User: My target is an SSU rRNA dimethyltransferase from Candidatus Karelsulcia muelleri: MKYAKKLGQNFLIDNNIAKKIVNALYYKKNKKSLNVLEVGAGNGILTKYLLKSKLLLIELDTLYVNILRAKFPSLKERIINLDIIKFNPLHFNLTNFILLGNFPYSVSSQILFYLLKYKEFITECVGMFPKKVADRIVNKKKRKKNISVLTILIKTYFQTKYLFTVSNSVFSPQPKIKSSVIKITRKKNISINYIILKKIVKTAFSQRRKQIKNSLNKILFDNEFISNPIFNKRVEQLSIVDFTNISRKVIKFE
My starting nanobody is: EVQLVESGGGLVQPGGSLRLSCAASGFTLSVIDESWVRQAPGKGLEWIGRIDDDGDTDYNPSLKSLVTISRDNSKNTLYLQMNSLRAEDTATYYCARVYFSKDSDGNYSGFKIYWGQGTTVTVSS

Here is the predicted structure of the unmutated complex.
Amino acid sequence: MKYAKKLGQNFLIDNNIAKKIVNALYYKKNKKSLNVLEVGAGNGILTKYLLKSKLLLIELDTLYVNILRAKFPSLKERIINLDIIKFNPLHFNLTNFILLGNFPYSVSSQILFYLLKYKEFITECVGMFPKKVADRIVNKKKRKKNISVLTILIKTYFQTKYLFTVSNSVFSPQPKIKSSVIKITRKKNISINYIILKKIVKTAFSQRRKQIKNSLNKILFDNEFISNPIFNKRVEQLSIVDFTNISRKVIKFE
Amino acid sequence: EVQLVESGGGLVQPGGSLRLSCAASGFTLSVIDESWVRQAPGKGLEWIGRIDDDGDTDYNPSLKSLVTISRDNSKNTLYLQMNSLRAEDTATYYCARVYFSKDSDGNYSGFKIYWGQGTTVTVSS
Repeated sequence: MKYAKKLGQNFLIDNNIAKKIVNALYYKKNKKSLNVLEVGAGNGILTKYLLKSKLLLIELDTLYVNILRAKFPSLKERIINLDIIKFNPLHFNLTNFILLGNFPYSVSSQILFYLLKYKEFITECVGMFPKKVADRIVNKKKRKKNISVLTILIKTYFQTKYLFTVSNSVFSPQPKIKSSVIKITRKKNISINYIILKKIVKTAFSQRRKQIKNSLNKILFDNEFISNPIFNKRVEQLSIVDFTNISRKVIKFE
Repeated sequence: EVQLVESGGGLVQPGGSLRLSCAASGFTLSVIDESWVRQAPGKGLEWIGRIDDDGDTDYNPSLKSLVTISRDNSKNTLYLQMNSLRAEDTATYYCARVYFSKDSDGNYSGFKIYWGQGTTVTVSS
């Protein structure tokens, strides 16, 4: 498969898995009609089960754009030849949509930052990720080694859930590692300032071995708050609630 | 043919209020998501909020306390009420709609996005 070698992608070929992924989408369960943005549709194995939805497709490879337009004539202008990372949903007035796709290791972090950048517009993401990436995002066993800038930011604004693991045999070309399908759903009523939180988390992780009082020493906090025992902990010892509390207490950055 | 025309912009003093209108004509489509978007000079687009076909609203959290979106279906007009305006609210304000048409089988067969021309709001003493 020349497309997969060029872009490092493995294409789902199993129709039962495709149906299972599509049936996991929010609007399928709740009969509410939402926009669906499919990323990396390839030859359209998921696409054929989405034709009754408000569907847009993002596909980087012009070859597959042409295949998709020939295969699904009703989708013509709804197939966008673009890199998802360059897609600004606001330019298309997509302000309430579901993101769907297969996300190989090479783009997994970029997709997660895309979710954070457009979290006001994306109600959920259902995606296939490499199993190790999916494990890190969901982090069900709460392992400290899986705690990172990106996972703290994602889990602040989104709920993460395993759906199922997918056999290598359902892809062509067959990958060396297993994939998992996960759901990432936007939390309601989160009032935490993303820019402030991101700065706090990045600063703390840049100095992992230091106590928080030392790693955040150039940030002005409420005087009473700086005596909190969390300032004696290291970054891996902090919960998401700890980070959101810290971000609420920022007076200014130096 | 579908047209969106914004109006109500102009010069306003800090702390003031302004109501923008977006009049729509030529609409025969059954599914509409409507938004207000703004662009400050030299900046990218900023989403203000949306209203869906059920009348449910959702807003950019940074603007939620300052703005209200409403619609008058009898006039096919979308409104943006802005209060406590600041110099940083100086921008061109656009309304936008996206439409999906359906074929005889109920499948979505068409997609159109419509933008108004924009109306300029200047907040200055």
Where do they meet?

Model: The nanobody's framework covers target L90, H91, E120 and F121, while its CDR loops reach target F92 to N96, K52 to K54, and R78. Numbering is sequential along each chain, not an antibody scheme. All structures and binding outcomes here are computational estimates, and none has been measured.

User: With the starting nanobody as the reference, what about R to S at position 50 and F to L at position 111?

Model: Binder R50 hydrogen-bonds to the target's T95 backbone, and F111 rests against target L56, R78 and F92. Predicted binding is much weaker. The mutant has no reliable placement, perhaps because smaller side chains leave these contacts unfilled.

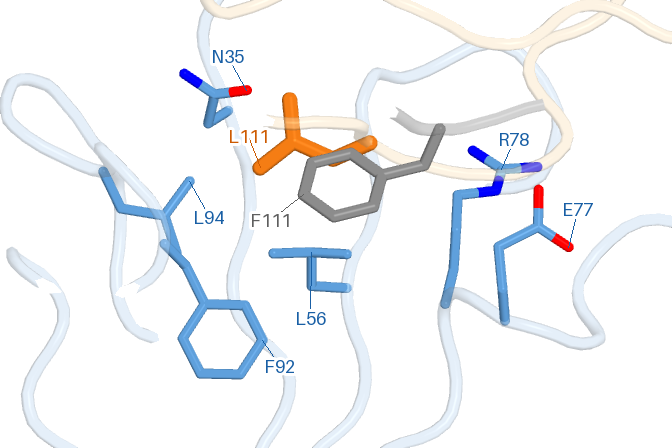
F to L at position 111 is overlaid near target L56, R78 and F92, with the old side chain gray, the new orange and target residues blue. Dashes in these pictures mark polar contacts in a single prediction; the discussion ignores those that don't recur across predictions.

User: And F to M at position 100 with N to R at position 107?

Model: Binder F100 lies against target K54 and R78, and N107 hydrogen-bonds to target K52. This mutant ranks far lower, with no clear pose. Losing a ring or adding positive charge beside lysines could be responsible.

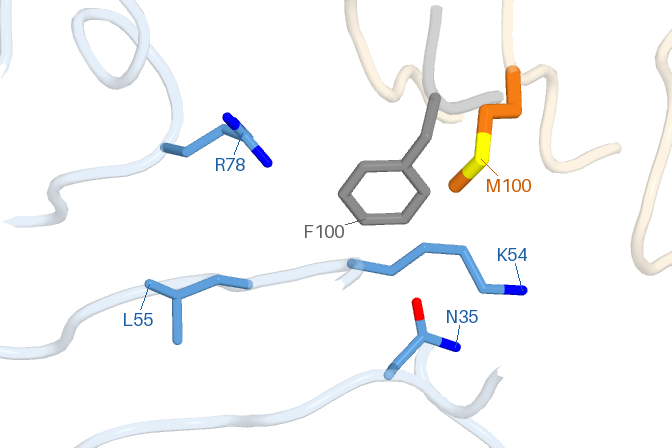
F to M at position 100 is overlaid near target K54 and R78.

User: What about R to N at position 97 and G to W at position 110?

Model: Binder R97 only grazes target N93, as G110 does target E77. The pair is computed to be strongly unfavorable, leaving the pose uncertain. Such faint contacts don't explain that, though CDR3 may change shape.

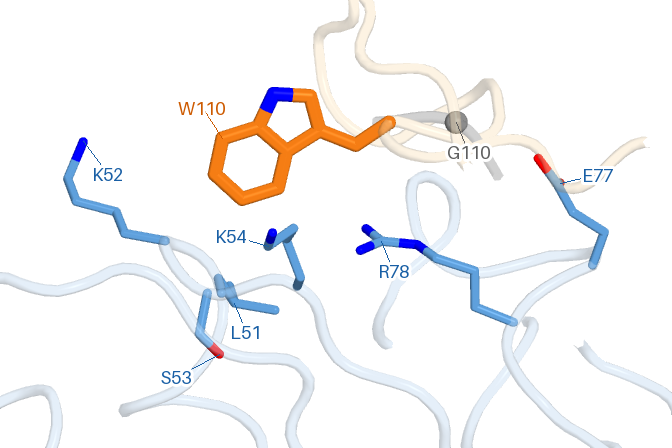
G to W at position 110 is overlaid near target E77 and R78.

User: How about G to D at position 110 with I to V at position 113?

Model: Binder G110 skims target E77, and I113 leans on target F92. Predicted binding is far weaker. The nanobody adopts a different pose, with D110 just reaching target S109 and V113 brushing target Y105, suggesting that the original fit is disrupted.

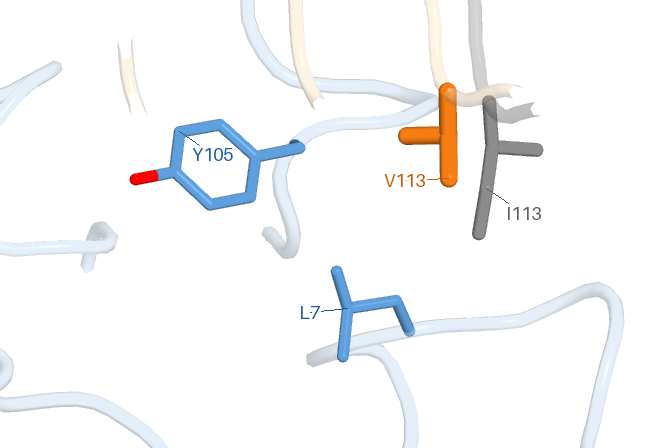
I to V at position 113 appears near target L7 and Y105, with the reference overlaid on the mutant's pose.

User: And N to E at position 107 with Y to F at position 108?

Model: Binder N107 hydrogen-bonds to target K52, while Y108 lies along target K52 to K54 and hydrogen-bonds to target S33. These replacements are predicted to be highly deleterious. No dependable pose emerges, possibly because those bonds are disturbed.

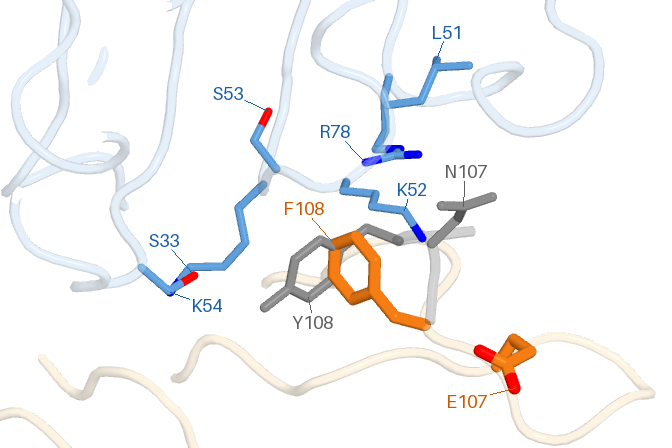
N to E at position 107 and Y to F at position 108 are overlaid near target S33 and K52.

User: What if Y to F at position 108 comes with F to W at position 100?

Model: Both original rings touch target K54, and binder F100 also meets target R78. Predicted binding is stronger, making this mutant the reference. Binder W100 keeps both partners, perhaps covering their long side chains better. Binder F108 loses the hydrogen bond to target S33 but retains its packing and its backbone bond to target R78. Its tolerance here casts suspicion on binder E107 in the previous mutant.

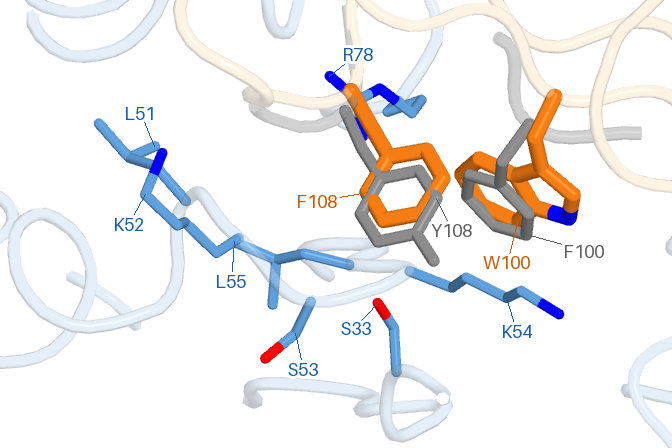
Y to F at position 108 and F to W at position 100 appear beside target S33, K54 and R78.

User: What about V to Y at position 31 and D to M at position 33?

Model: Binder V31 scarcely reaches target K54, with which D33 now forms a salt bridge. The mutant ranks much lower and cannot be placed reliably. Losing that charge pair is one plausible cause.

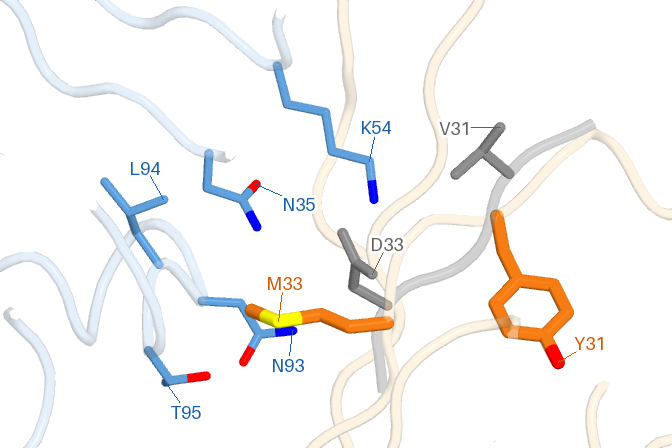
V to Y at position 31 and D to M at position 33 are overlaid near target N35 and K54.

User: And S to Y at position 35 with D to Q at position 53?

Model: Binder S35 hydrogen-bonds to target N93, and D53 forms a salt bridge with target K32. The combination is computed to be very unfavorable, with no settled pose. Tyrosine may crowd the interface, while glutamine gives up the charge.

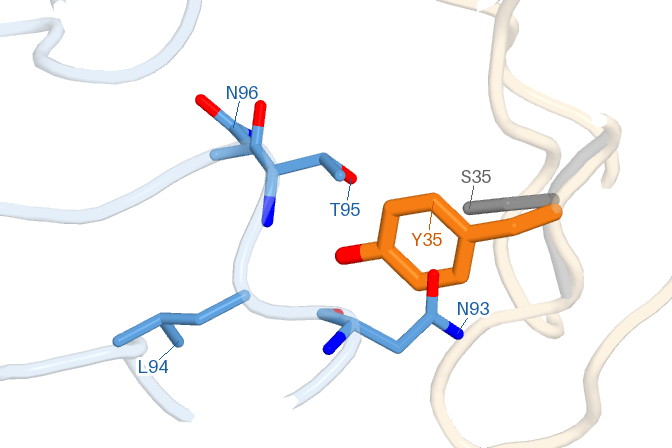
S to Y at position 35 is overlaid near target N93 and T95.

User: How do S to D at position 30 and I to S at position 113 fare?

Model: Binder S30 has no consistent target contact, and I113 sits against target F92. The pair is predicted to be beneficial and joins the reference. Binder D30 also lacks a steady partner, but S113 still touches target F92 and adds hydrogen bonds to its backbone and to target N93, which may explain the gain.

Elsewhere, binder W100 gains a hydrogen bond to target N35 and contact with target L55, and binder F111 reaches target L94. Binder S35 loses its bond to target N93, and binder D105 and N107 lose theirs to target K52.

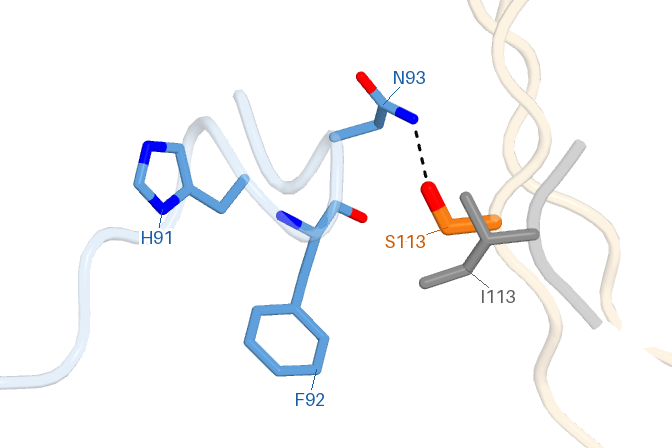
I to S at position 113 appears beside target F92 and N93.

User: What about R to N at position 97 with W to L at position 100?

Model: Binder R97 brushes target N93, while W100 bonds to target N35 and touches target K54, L55, L56 and R78. Predicted binding is much weaker, and the pose is unresolved. Leucine probably cannot span that patch, though N97 may also contribute.

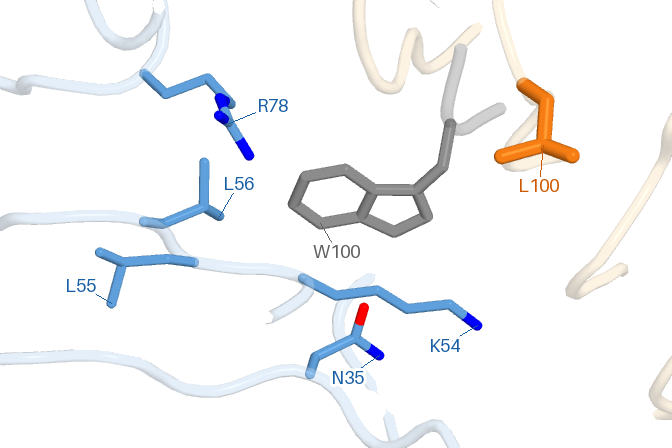
W to L at position 100 is overlaid near target N35, K54 and R78.

User: And R to T at position 50 with W to Y at position 100?

Model: Binder R50 lies across target T95 and N96, and W100 fills the patch around target K54. This mutant ranks far lower, without a trustworthy pose. Threonine may be too short, or tyrosine a poor substitute for the larger ring.

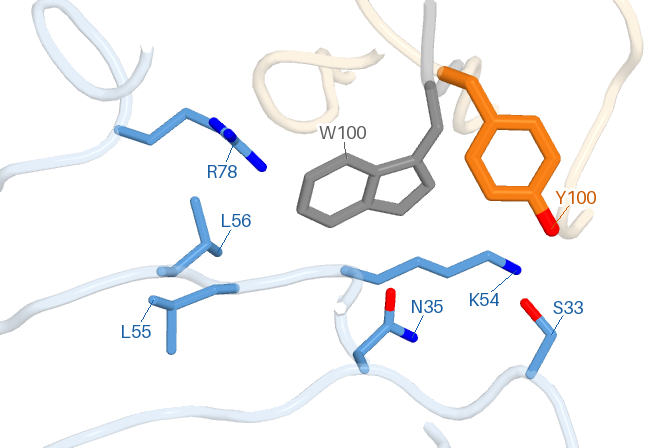
W to Y at position 100 is overlaid near target N35, K54 and R78.

User: What about V to P at position 98 and F to L at position 111?

Model: Binder V98 touches target N93, and F111 nestles among target L56, R78, F92 and L94. The pair is predicted to be severely deleterious, with no convincing placement. Proline could distort the loop, and leucine could underfill the pocket.

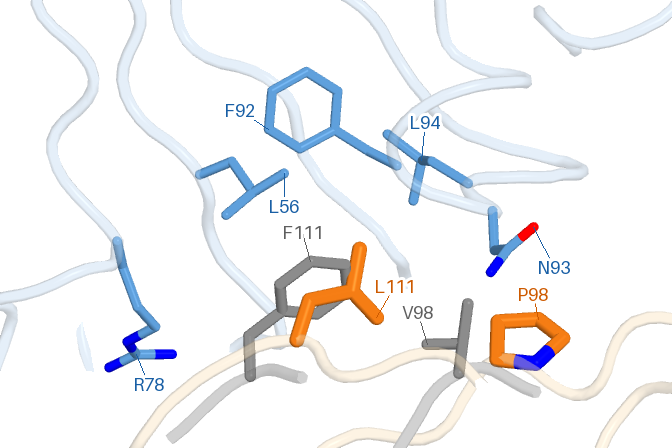
V to P at position 98 and F to L at position 111 appear near target L56, F92 and N93.

User: How about V to N at position 98, D to S at position 105, S to T at position 109 and S to Y at position 113?

Model: Binder V98 touches target N93, and S113 bonds to target F92 and N93. Binder D105 has no steady partner, and S109 grazes target S74 and R78. Together the replacements are computed to be favorable, so all four enter the reference.

Binder N98 hydrogen-bonds to the target's N93 backbone, while Y113 gives up serine's bonds and lies against target H91 and F92. Binder S105 and T109 add no contacts. Target N93 gains hydrogen bonds from binder S35 and the D33 and A96 backbones, but loses contact with binder W115. The extra bonds and aromatic packing plausibly help, though no single replacement can be credited.

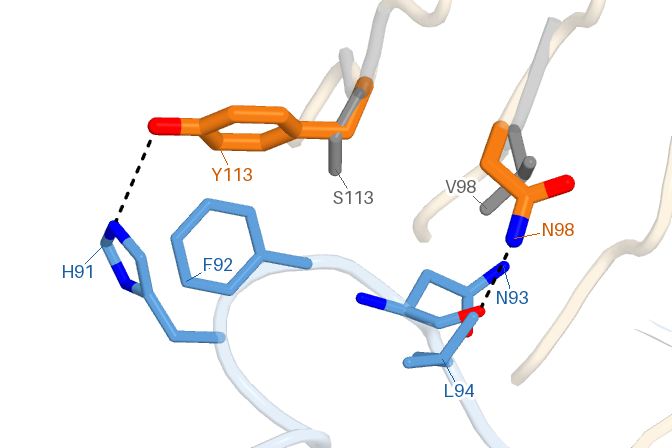
V to N at position 98 and S to Y at position 113 appear beside target H91, F92 and N93.

User: And S to L at position 35 with F to K at position 111?

Model: Binder S35 bonds to target N93, and F111 contacts target L56, R78 and F92. Predicted binding is far weaker, with no definite pose. Leucine's side chain cannot hydrogen-bond, and lysine probably suits neither the hydrophobic pocket nor its arginine.

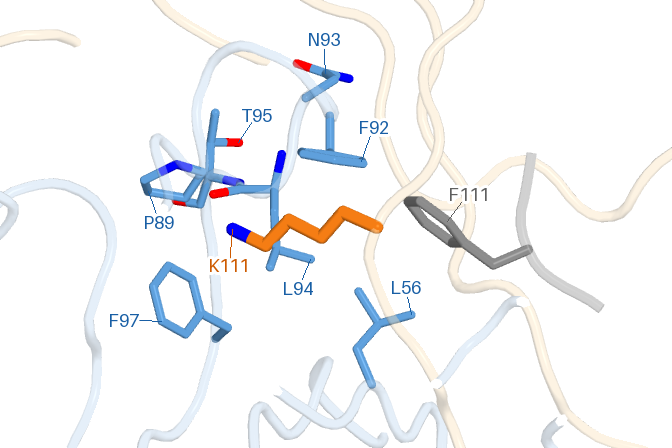
F to K at position 111 is overlaid near target L56 and F92.

User: What about D to N at position 33 and R to P at position 97?

Model: Binder D33 bonds through its backbone to target N93, which binder R97 lightly touches. The mutant ranks much lower and lacks a reliable pose. Those contacts offer little explanation, but proline may disturb the base of CDR3.

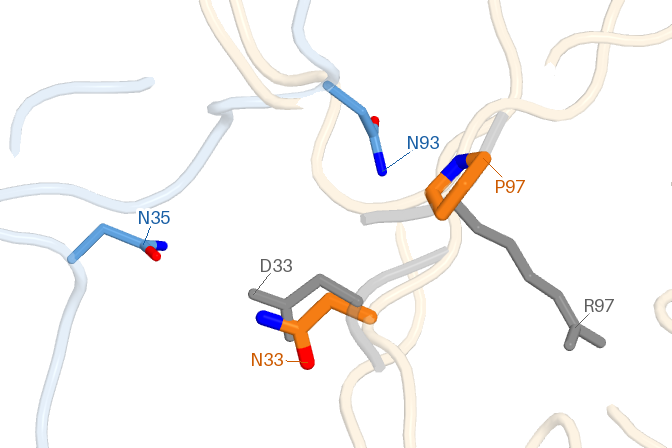
D to N at position 33 and R to P at position 97 are overlaid near target N35 and N93.

User: Which design ranks highest overall?

Model: The reference carrying D30, N98, W100, S105, F108, T109 and Y113, whose predicted binding is far stronger than the starting nanobody's: EVQLVESGGGLVQPGGSLRLSCAASGFTLDVIDESWVRQAPGKGLEWIGRIDDDGDTDYNPSLKSLVTISRDNSKNTLYLQMNSLRAEDTATYYCARNYWSKDSSGNFTGFKYYWGQGTTVTVSS

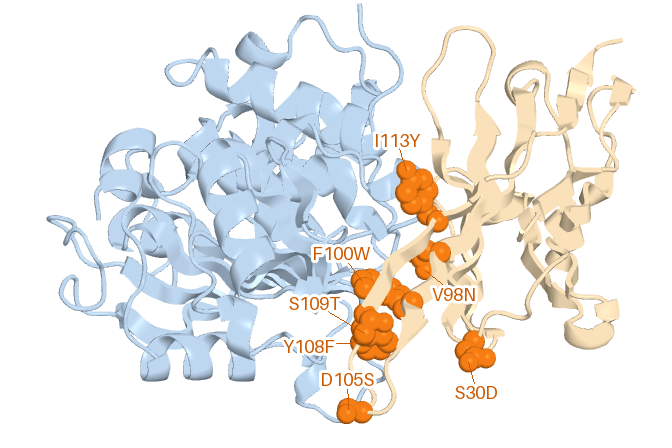
The whole complex shows the target in pale blue and the binder in pale orange, with side chains that differ from the start as orange spheres.

User: What does this target want from a binder?

Model: The predictions favor an aromatic CDR3: W100 and F108 around target K54, F111 against target L56, R78 and F92, and Y113 on target H91 and F92. They also favor compact polar residues, binder S35 and N98, hydrogen-bonding to target N93.

Binder V37, W47 and W115 provide hydrophobic cover around target L90 and H91, and binder R50 reaches the target's T95 backbone. The acidic binder residues D53 and D58 pair with target K32 and R186, respectively.

Because replacements always come in groups, the cautions are inferences. In the binder, the predictions argue against shortening R50, losing the rings at 100 or 111, adding bulk at 35, replacing G110, or putting proline at 97 or 98.